# Recognition of a Flavobacteriales sorting-domain protein by a nanobody

The target is a secretion system C-terminal sorting domain-containing protein from Flavobacteriales.

Target sequence: MRNIIFFIFYIFIGITQLSAQTGTRHNPMSLQNEEKVVLISPNPATNQITVNASKVSTKVNSIAIYSIIGNEVLNIRPESNTVVMNVANLKKGKYIVKTFFSNGNSEVTTLIKN

Starting nanobody, numbered sequentially rather than by an antibody scheme: EVQLVESGGGLVQPGGSLRLSCAASGRTSNVFEMGWFRQAPGKGRELVASISWGYGSTYYPDSVEGRFTISRDNAKRMVYLQMNSLRAEDTAVYYCAAIAGYSGGHIKHYWGQGTQVTVSS

The predicted pose of the binder on its target:
């Protein structure tokens, strides 16, 4: 029922697809459709991360990092869709990285800082 | 809107085990992370386990690593926290949380009412 990929996702309310669906699962399996265009590495991180949105041409306007409980701890306005960010001063923990695109869309990725 | 209801708290002896449950209802399609937090008297609320909705990856701080396990059942819209080898310092109110992302870049945190866990001999 999804507008963009209309025949695959609704079949698997009951599990996995395609071939005809079978309620089983396939192999890289399966459960997920990877619609993310932002990749963050390394994750877990120590000193810096690369936020890579080079799969798309839509410009990255900003990247913000929030603590897991919601406090903003970093915000930058990059000039590229591949962006290096220094995270050495963040405390050990889990964070939310939010990438804002020029078309008004955003994408959220979790980050583990060691 | 997301509503979360925790259950399974109680009194347990040191070394014992307890399993917390969190039932999620409402519009959960934008939730990208769920987790368990705890708050002891006089302390701030701290994360004890989280699970991402997309990849299913889990995270635990050092204080509970190896003792606590978060898991989920998507069909029942449930998240669980299995707590083993409990210690007195695990005594706290435990909260289920869901973190959702919306258009325009808004992130919302949804919290349950909390369930008390007391570890005492």
């Amino acid at each position: 029922m999804r507008n963009i990929i209309f025949f695959i996702f609704y079949i698997f309310i009951g599990i996995t697809q395609l071939s005809a669906q079978t309620g089983t699962r396939h192999n890289p399996m399966s459960l997920q459709n990877e619609e993310k265009v932002v990749l963050i590495s390394p994750n877990p991180a120590t000193n810096q991360i690369t936020v890579n949105a080079s799969k798309v041409s839509t410009k990255v306007n900003s990247i913000a990092i929030y603590s897991i409980i919601g406090n903003e701890v970093l915000n930058i306005r990059p000039e590229s869709n591949t962006v290096v960010m220094n995270v050495a001063n963040l405390k050990k923990g889990k964070y939310i990285v939010k990438t804002f695109f020029s078309n008004g869309n955003s994408e959220v990725t979790t980050l583990i800082k060691n | 809107e997301v509503q979360l209801v925790e259950s399974g708290g109680g009194l347990v002896q040191p070394g014992g085990s307890l399993r917390l449950s969190c039932a999620a209802s409402g519009r959960t399609s934008n939730v990208f992370e769920m987790g368990w937090f705890r708050q002891a008297p006089g302390k701030g609320r701290e994360l004890v386990a989280s699970i991402s909705w997309g990849y299913g990856s889990t995270y635990y701080p050092d204080s509970v690593e190896g003792r606590f396990t978060i898991s989920r059942d998507n069909a029942k819209r449930m998240v669980y926290l299995q707590m083993n080898s409990l210690r007195a310092e695990d005594t706290a109110v435990y909260y289920c949380a869901a973190i959702a992302g919306y258009s325009g870049g808004h992130i919302k945190h949804y919290w349950g009412q909390g369930t008390q866990v007391t570890v005492s001999s």

Every structure and every effect on binding described here comes from computation, not from experiment.

## 1. Positions 33, 54 and 55

The first candidate changes the nanobody's E to F at position 33, G to L at position 54 and Y to T at position 55. Versus the starting design, it is predicted to be by far the weaker binder.

Originally, E33 in CDR1 forms a salt bridge with target K94, while G54 and Y55 in CDR2 make little or no contact. Phenylalanine cannot pair with that charge, a plausible cause, but the variant has no reliable pose to confirm it. The starting sequence remains the working design.

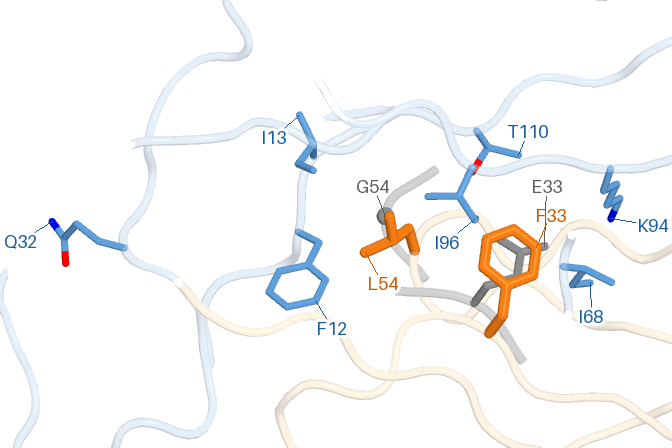
G to L at position 54 and E to F at position 33, with old side chains gray, new ones orange and target residues, including I68, K94 and I96, blue. These views use one predicted model apiece and draw its polar contacts as dashes; the discussion ignores those that don't recur across predictions.

## 2. Position 102

Y to P at position 102 is evaluated for its effect on binding, and the prediction is strongly favorable.

Y102 in CDR3 only grazes target S106. With proline, the pose shifts: the backbone at 102 hydrogen-bonds to target K98, and binder S103 bonds to the backbone of target G104. Proline may restrain the loop so that a carbonyl faces the lysine. This candidate becomes the working design.

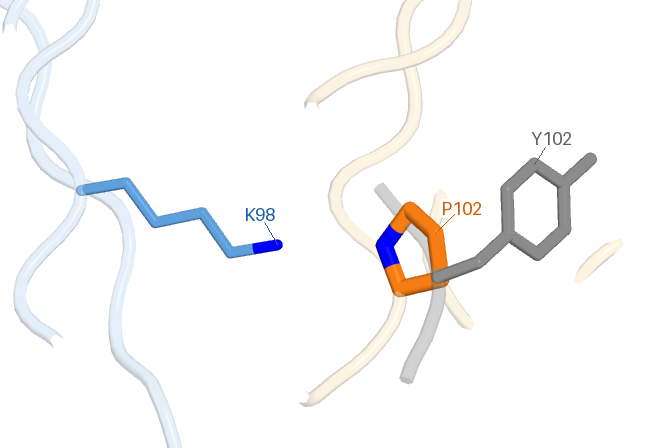
Y to P at position 102, with target K98.

## 3. Positions 54, 55 and 107

With G to R at position 54, Y to F at position 55 and I to T at position 107, the modelled grip on the target is much looser than before.

In the working design, G54 and Y55 merely brush target S30, whereas I107 rests against target Y66 and I96. Smaller, polar threonine probably suits that hydrophobic patch poorly, although no dependable pose emerges and the three effects cannot be separated.

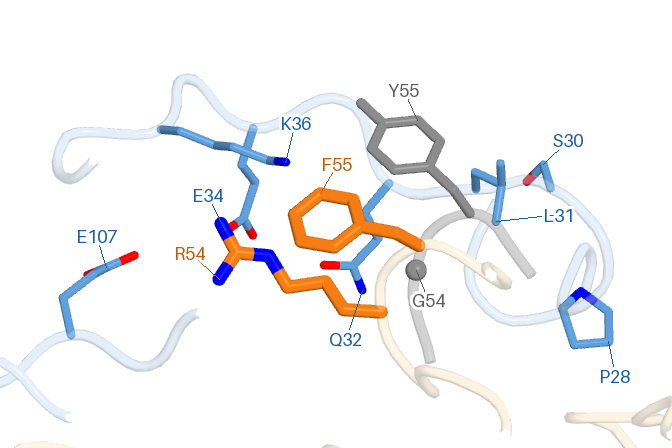
Y to F at position 55 and G to R at position 54, with target residues including S30, L31 and K36.

## 4. Positions 32, 102 and 107

This candidate combines F to P at position 32, P to W at position 102 and I to Y at position 107. In the calculations, it binds far less favorably than the working design.

Its placement is uncertain, so only the old contacts offer clues. Binder F32 covers target I96, V108 and T110, P102 bonds to target K98, and I107 meets target Y66 and I96. Losing the ring, freeing the loop or crowding the patch could each contribute.

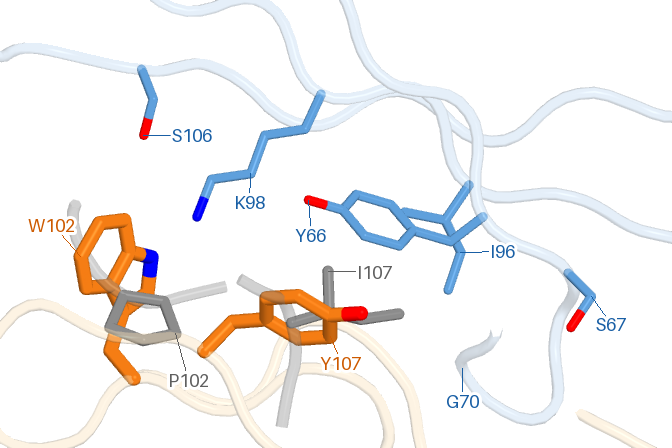
I to Y at position 107 and P to W at position 102, superimposed on the earlier pose, with target residues including Y66, I96 and K98.

## 5. Positions 30, 101 and 109

The mutations are N to G at position 30, G to N at position 101 and H to Y at position 109. Predicted target engagement is improved relative to the working design.

Position 30 has no lasting contact either way. Where G101 hardly reaches the target, N101 hydrogen-bonds to its K98 and S106 and lies against K98 and V108. Y109 keeps histidine's bond to the backbone of target I68, adds one to that of G70, and extends the packing from I69 to both neighbors.

Either gain could outweigh what the shifted pose gives up: the hydrogen bonds of binder P102 and S103, and the packing of I99 against target I68. All three mutations are carried forward.

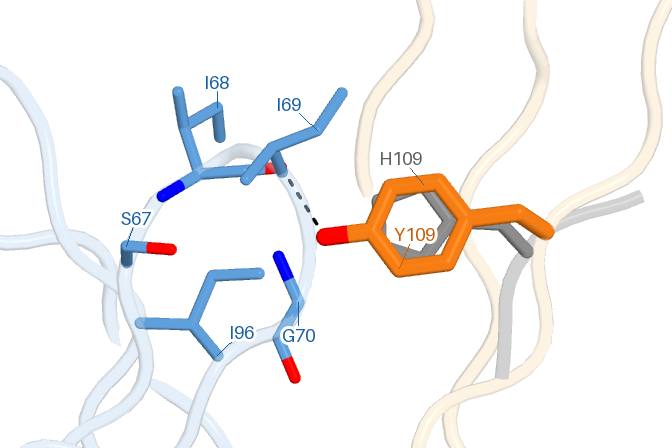
H to Y at position 109, with target S67, I68, I69, G70 and I96.

## 6. Positions 32, 59 and 104

This candidate carries F to M at position 32, Y to W at position 59 and G to M at position 104. Versus the working design, it is expected to be a much weaker binder.

M32 retains target I96 and V108 but loses T110. W59 keeps tyrosine's partners, target G93, K94 and I112, and M104 finds no stable partner. The pose moves, breaking the bond from binder N101 to target S106 while I99, P102 and H106 gain contacts. These mixed changes identify no single cause.

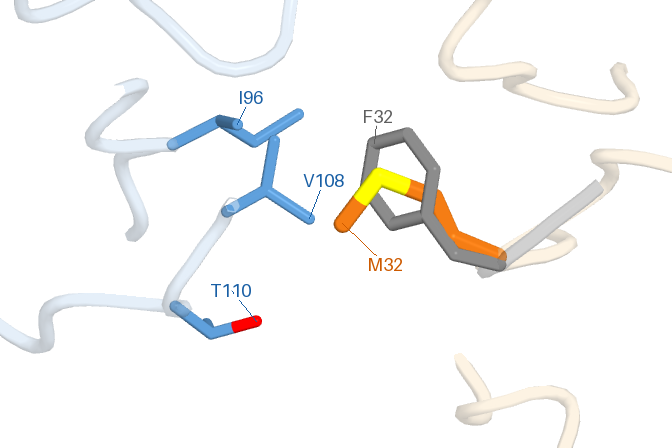
F to M at position 32, with the old binder superimposed on the new pose beside target I96, V108 and T110.

## 7. Positions 33, 59 and 107

E to D at position 33, Y to F at position 59 and I to F at position 107 are evaluated together, and the predicted effect on binding is strongly unfavorable.

The contacts do not explain this. D33 preserves the salt bridge, F59 packs as tyrosine does, and F107 adds target V108 in a shifted pose. Retaining the same partners evidently does not guarantee an equally good fit.

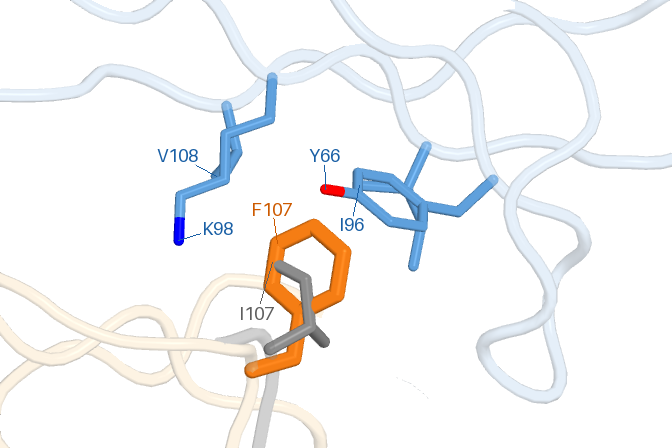
I to F at position 107, with the old binder superimposed on the new pose beside target Y66, I96, K98 and V108.

## 8. Position 59

With Y to G at position 59, the computed grip on the target is far looser than before.

Y59 in CDR2 lies across target G93, K94 and I112. Glycine leaves only a glancing contact with K94, and the pose shifts. Because the mutation stands alone, it suggests that tyrosine's broad packing surface matters, although added backbone flexibility may also play a part.

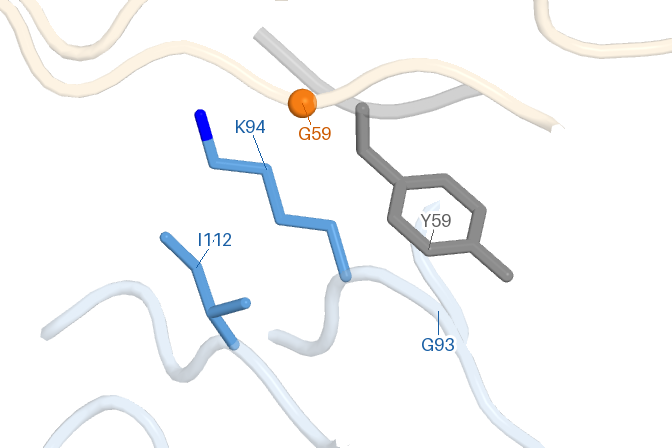
Y to G at position 59, with target G93, K94 and I112.

## 9. Position 99

The mutation is I to V at position 99. In the modelled complex, this variant binds much less favorably than the working design.

I99 lightly touches target I68 and I96, and valine keeps only the touch on I96 as the pose moves. The shorter side chain may leave a hydrophobic gap, but such faint contacts hardly account for so large an effect.

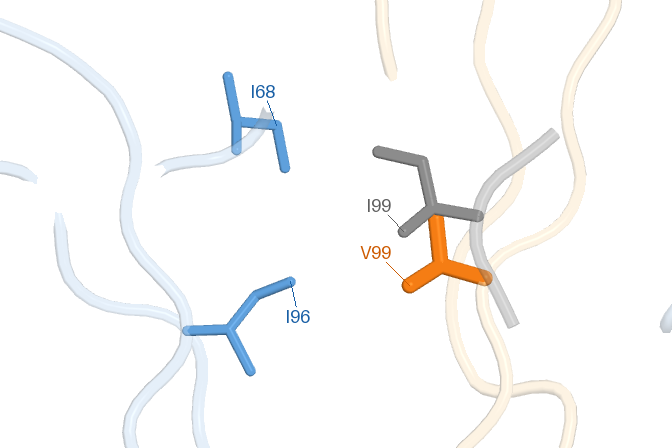
I to V at position 99, with target I68 and I96.

## 10. Positions 33, 59 and 103

This candidate has E to Q at position 33, Y to V at position 59 and S to G at position 103. Predicted engagement is sharply reduced relative to the working design.

No trustworthy pose results. Glutamine lacks the charge that pairs with target K94, and valine lacks the ring that lies against it, so that lysine may lose support from both sides. Binder S103 has little contact to lose.

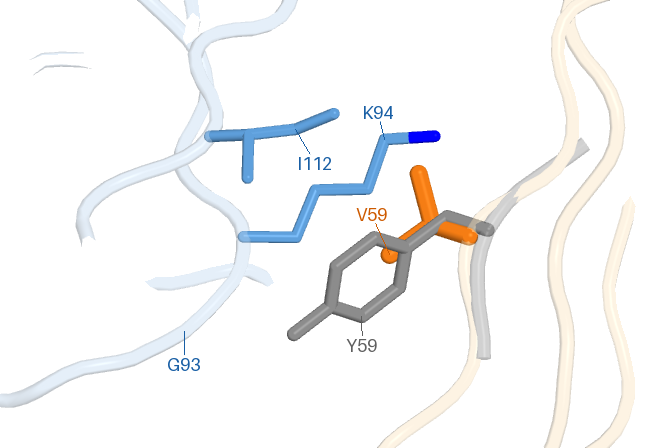
Y to V at position 59, superimposed on the earlier pose, with target G93, K94 and I112.

## 11. Position 59

Y to T at position 59 gives what is predicted to be a far weaker binder than the working design.

Threonine packs against target K94 and hydrogen-bonds to it, but leaves G93 and I112. Binder I99 and P102 also gain contacts as the pose adjusts. These additions apparently cannot replace the reach of the tyrosine.

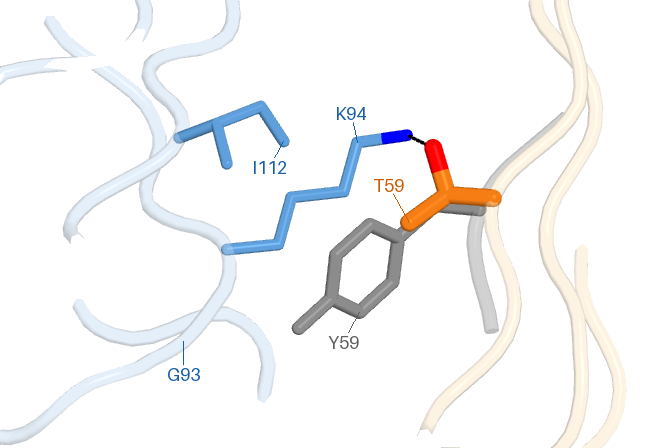
Y to T at position 59, with target G93, K94 and I112.

## 12. Position 27

R to Y at position 27 is assessed for its effect on binding, and the prediction is about neutral.

Neither residue makes sustained contact with the target, which probably explains the tolerance. A shift in pose brings binder I99 against target I68 without clear benefit, and the mutation is not kept.

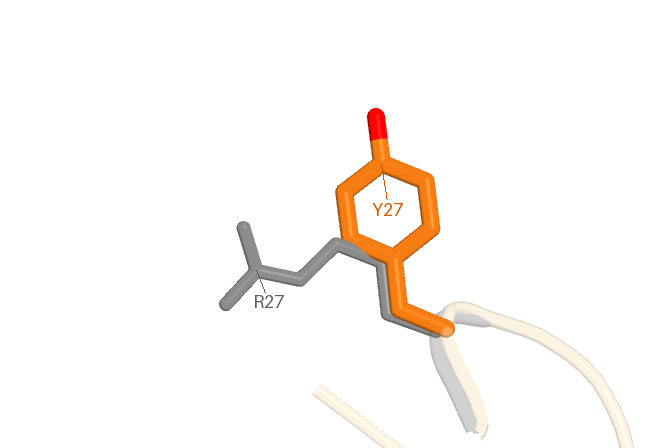
R to Y at position 27, with the old binder superimposed on the new pose and no target residue near enough to draw.

## 13. Positions 50, 54 and 55

With S to Q at position 50, G to Y at position 54 and Y to M at position 55, the expected grip is much looser than before.

Only S50 has a steady contact beforehand, a hydrogen bond to target K94. Glutamine may be too long there, or CDR2 may need glycine at 54: like the earlier candidates that replace G54, this one cannot be placed reliably. Neither possibility is tested alone.

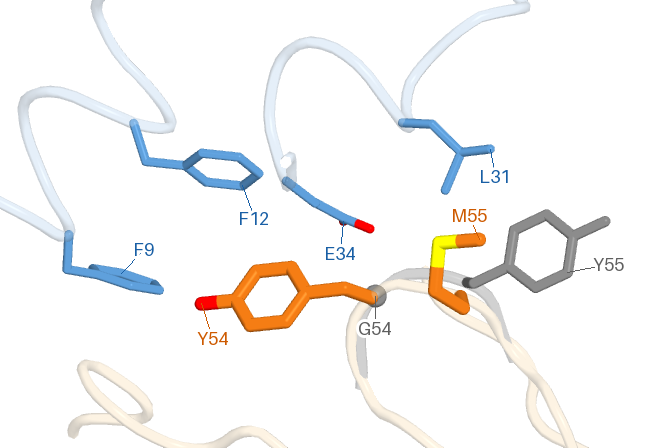
G to Y at position 54 and Y to M at position 55, superimposed on the earlier pose, with target F9, F12, L31 and E34.

## 14. Positions 28, 29 and 103

The mutations are T to M at position 28, S to F at position 29 and S to R at position 103. In the modelled complex, the variant binds about as favorably as the working design.

Positions 28 and 29 remain without steady partners, and R103, like serine, only skims target G104. Their peripheral location probably accommodates the extra bulk. Binder H106 gains a hydrogen bond to target Y66 in the shifted pose, but the working design stands.

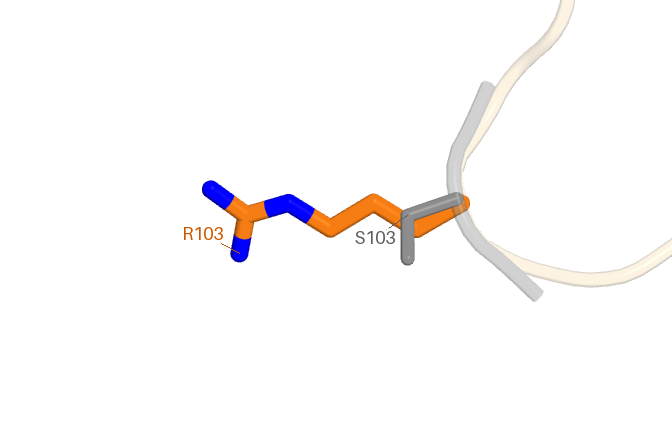
S to R at position 103, with the old binder superimposed on the new pose and no target residue near enough to draw.

## 15. Positions 27, 53 and 59

This candidate joins R to V at position 27, W to I at position 53 and Y to D at position 59. Computed engagement falls far below that of the working design.

Positions 27 and 53 lack stable contacts before and after. D59 still meets target K94, but forms no salt bridge and loses G93 and I112. Despite gains at binder I99 and H106, the result resembles the single mutations at 59, making lost packing a likely contributor.

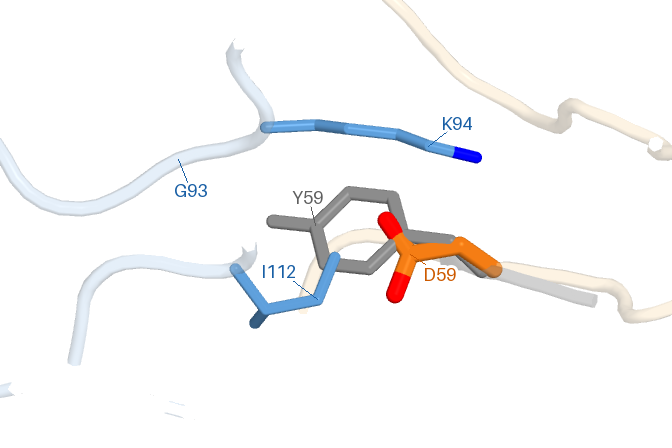
Y to D at position 59, with target G93, K94 and I112.

## 16. Position 106

With H to G at position 106, the predicted grip on the target is tighter than before.

H106 scarcely reaches target K98, whereas the G106 backbone hydrogen-bonds to target Y66 and K98. As the pose shifts, the backbones of binder P102 and G104 also bond to K98, and G105 releases it. Glycine probably permits a loop shape that turns carbonyls toward the lysine's positive charge. The mutation is kept.

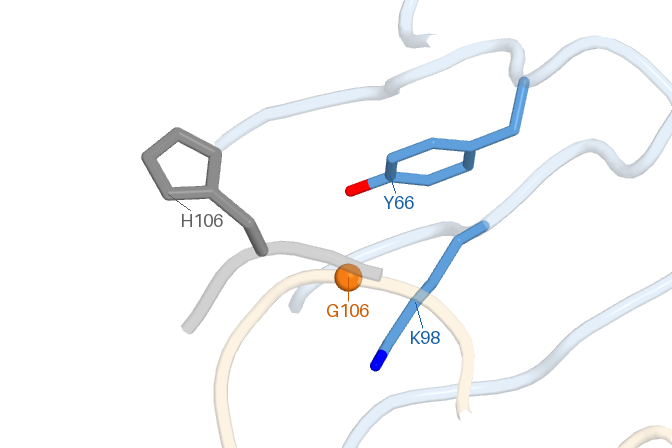
H to G at position 106, with target Y66 and K98.

## The resulting design

Candidate 16 is the best overall, with a confidently modelled interface and predicted binding far better than at the start. It carries N to G at position 30, G to N at position 101, Y to P at position 102, H to G at position 106 and H to Y at position 109.

Final sequence: EVQLVESGGGLVQPGGSLRLSCAASGRTSGVFEMGWFRQAPGKGRELVASISWGYGSTYYPDSVEGRFTISRDNAKRMVYLQMNSLRAEDTAVYYCAAIANPSGGGIKYYWGQGTQVTVSS

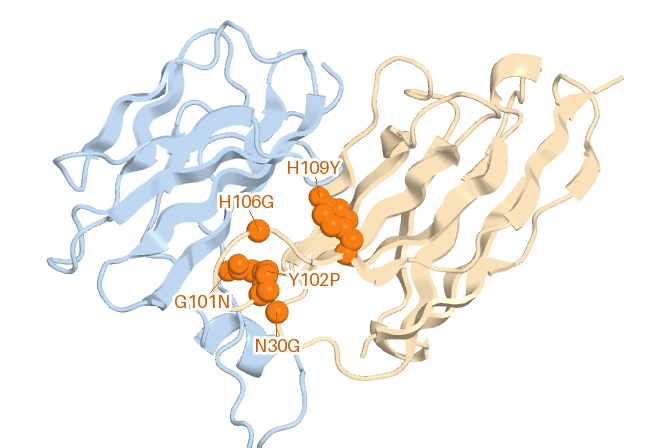
The whole final complex, with the target pale blue, the binder pale orange and side chains that differ from the start as orange spheres.

## What this target wants from a binder

The predictions favor hydrophobic cover combined with polar partners for the target's lysines. Binder F32 and I107 cover the strand surface around target I96, with isoleucine preferred over valine nearby at 99. The target's I68–G70 loop meets framework F37, R45, L47 and W111, together with Y109, which offers both a ring and hydrogen bonding.

Target K94 is held by acidic E33, small, polar S50 and aromatic Y59, while binder D62 pairs with target K92. Target K98 instead draws largely on the CDR3 backbone, where proline at 102 and glycine at 106 each improve predicted binding. The amide of N101 also reaches it, although N101, Y109 and G30 are supported only as a group.

The predictions argue against shrinking Y59 or I99. Replacing F32, E33, S50, G54 or I107 also looks risky, even conservatively, though that evidence comes from combined mutations. The substitutions tried at peripheral positions 27 to 29 and 103 bring no predicted gain.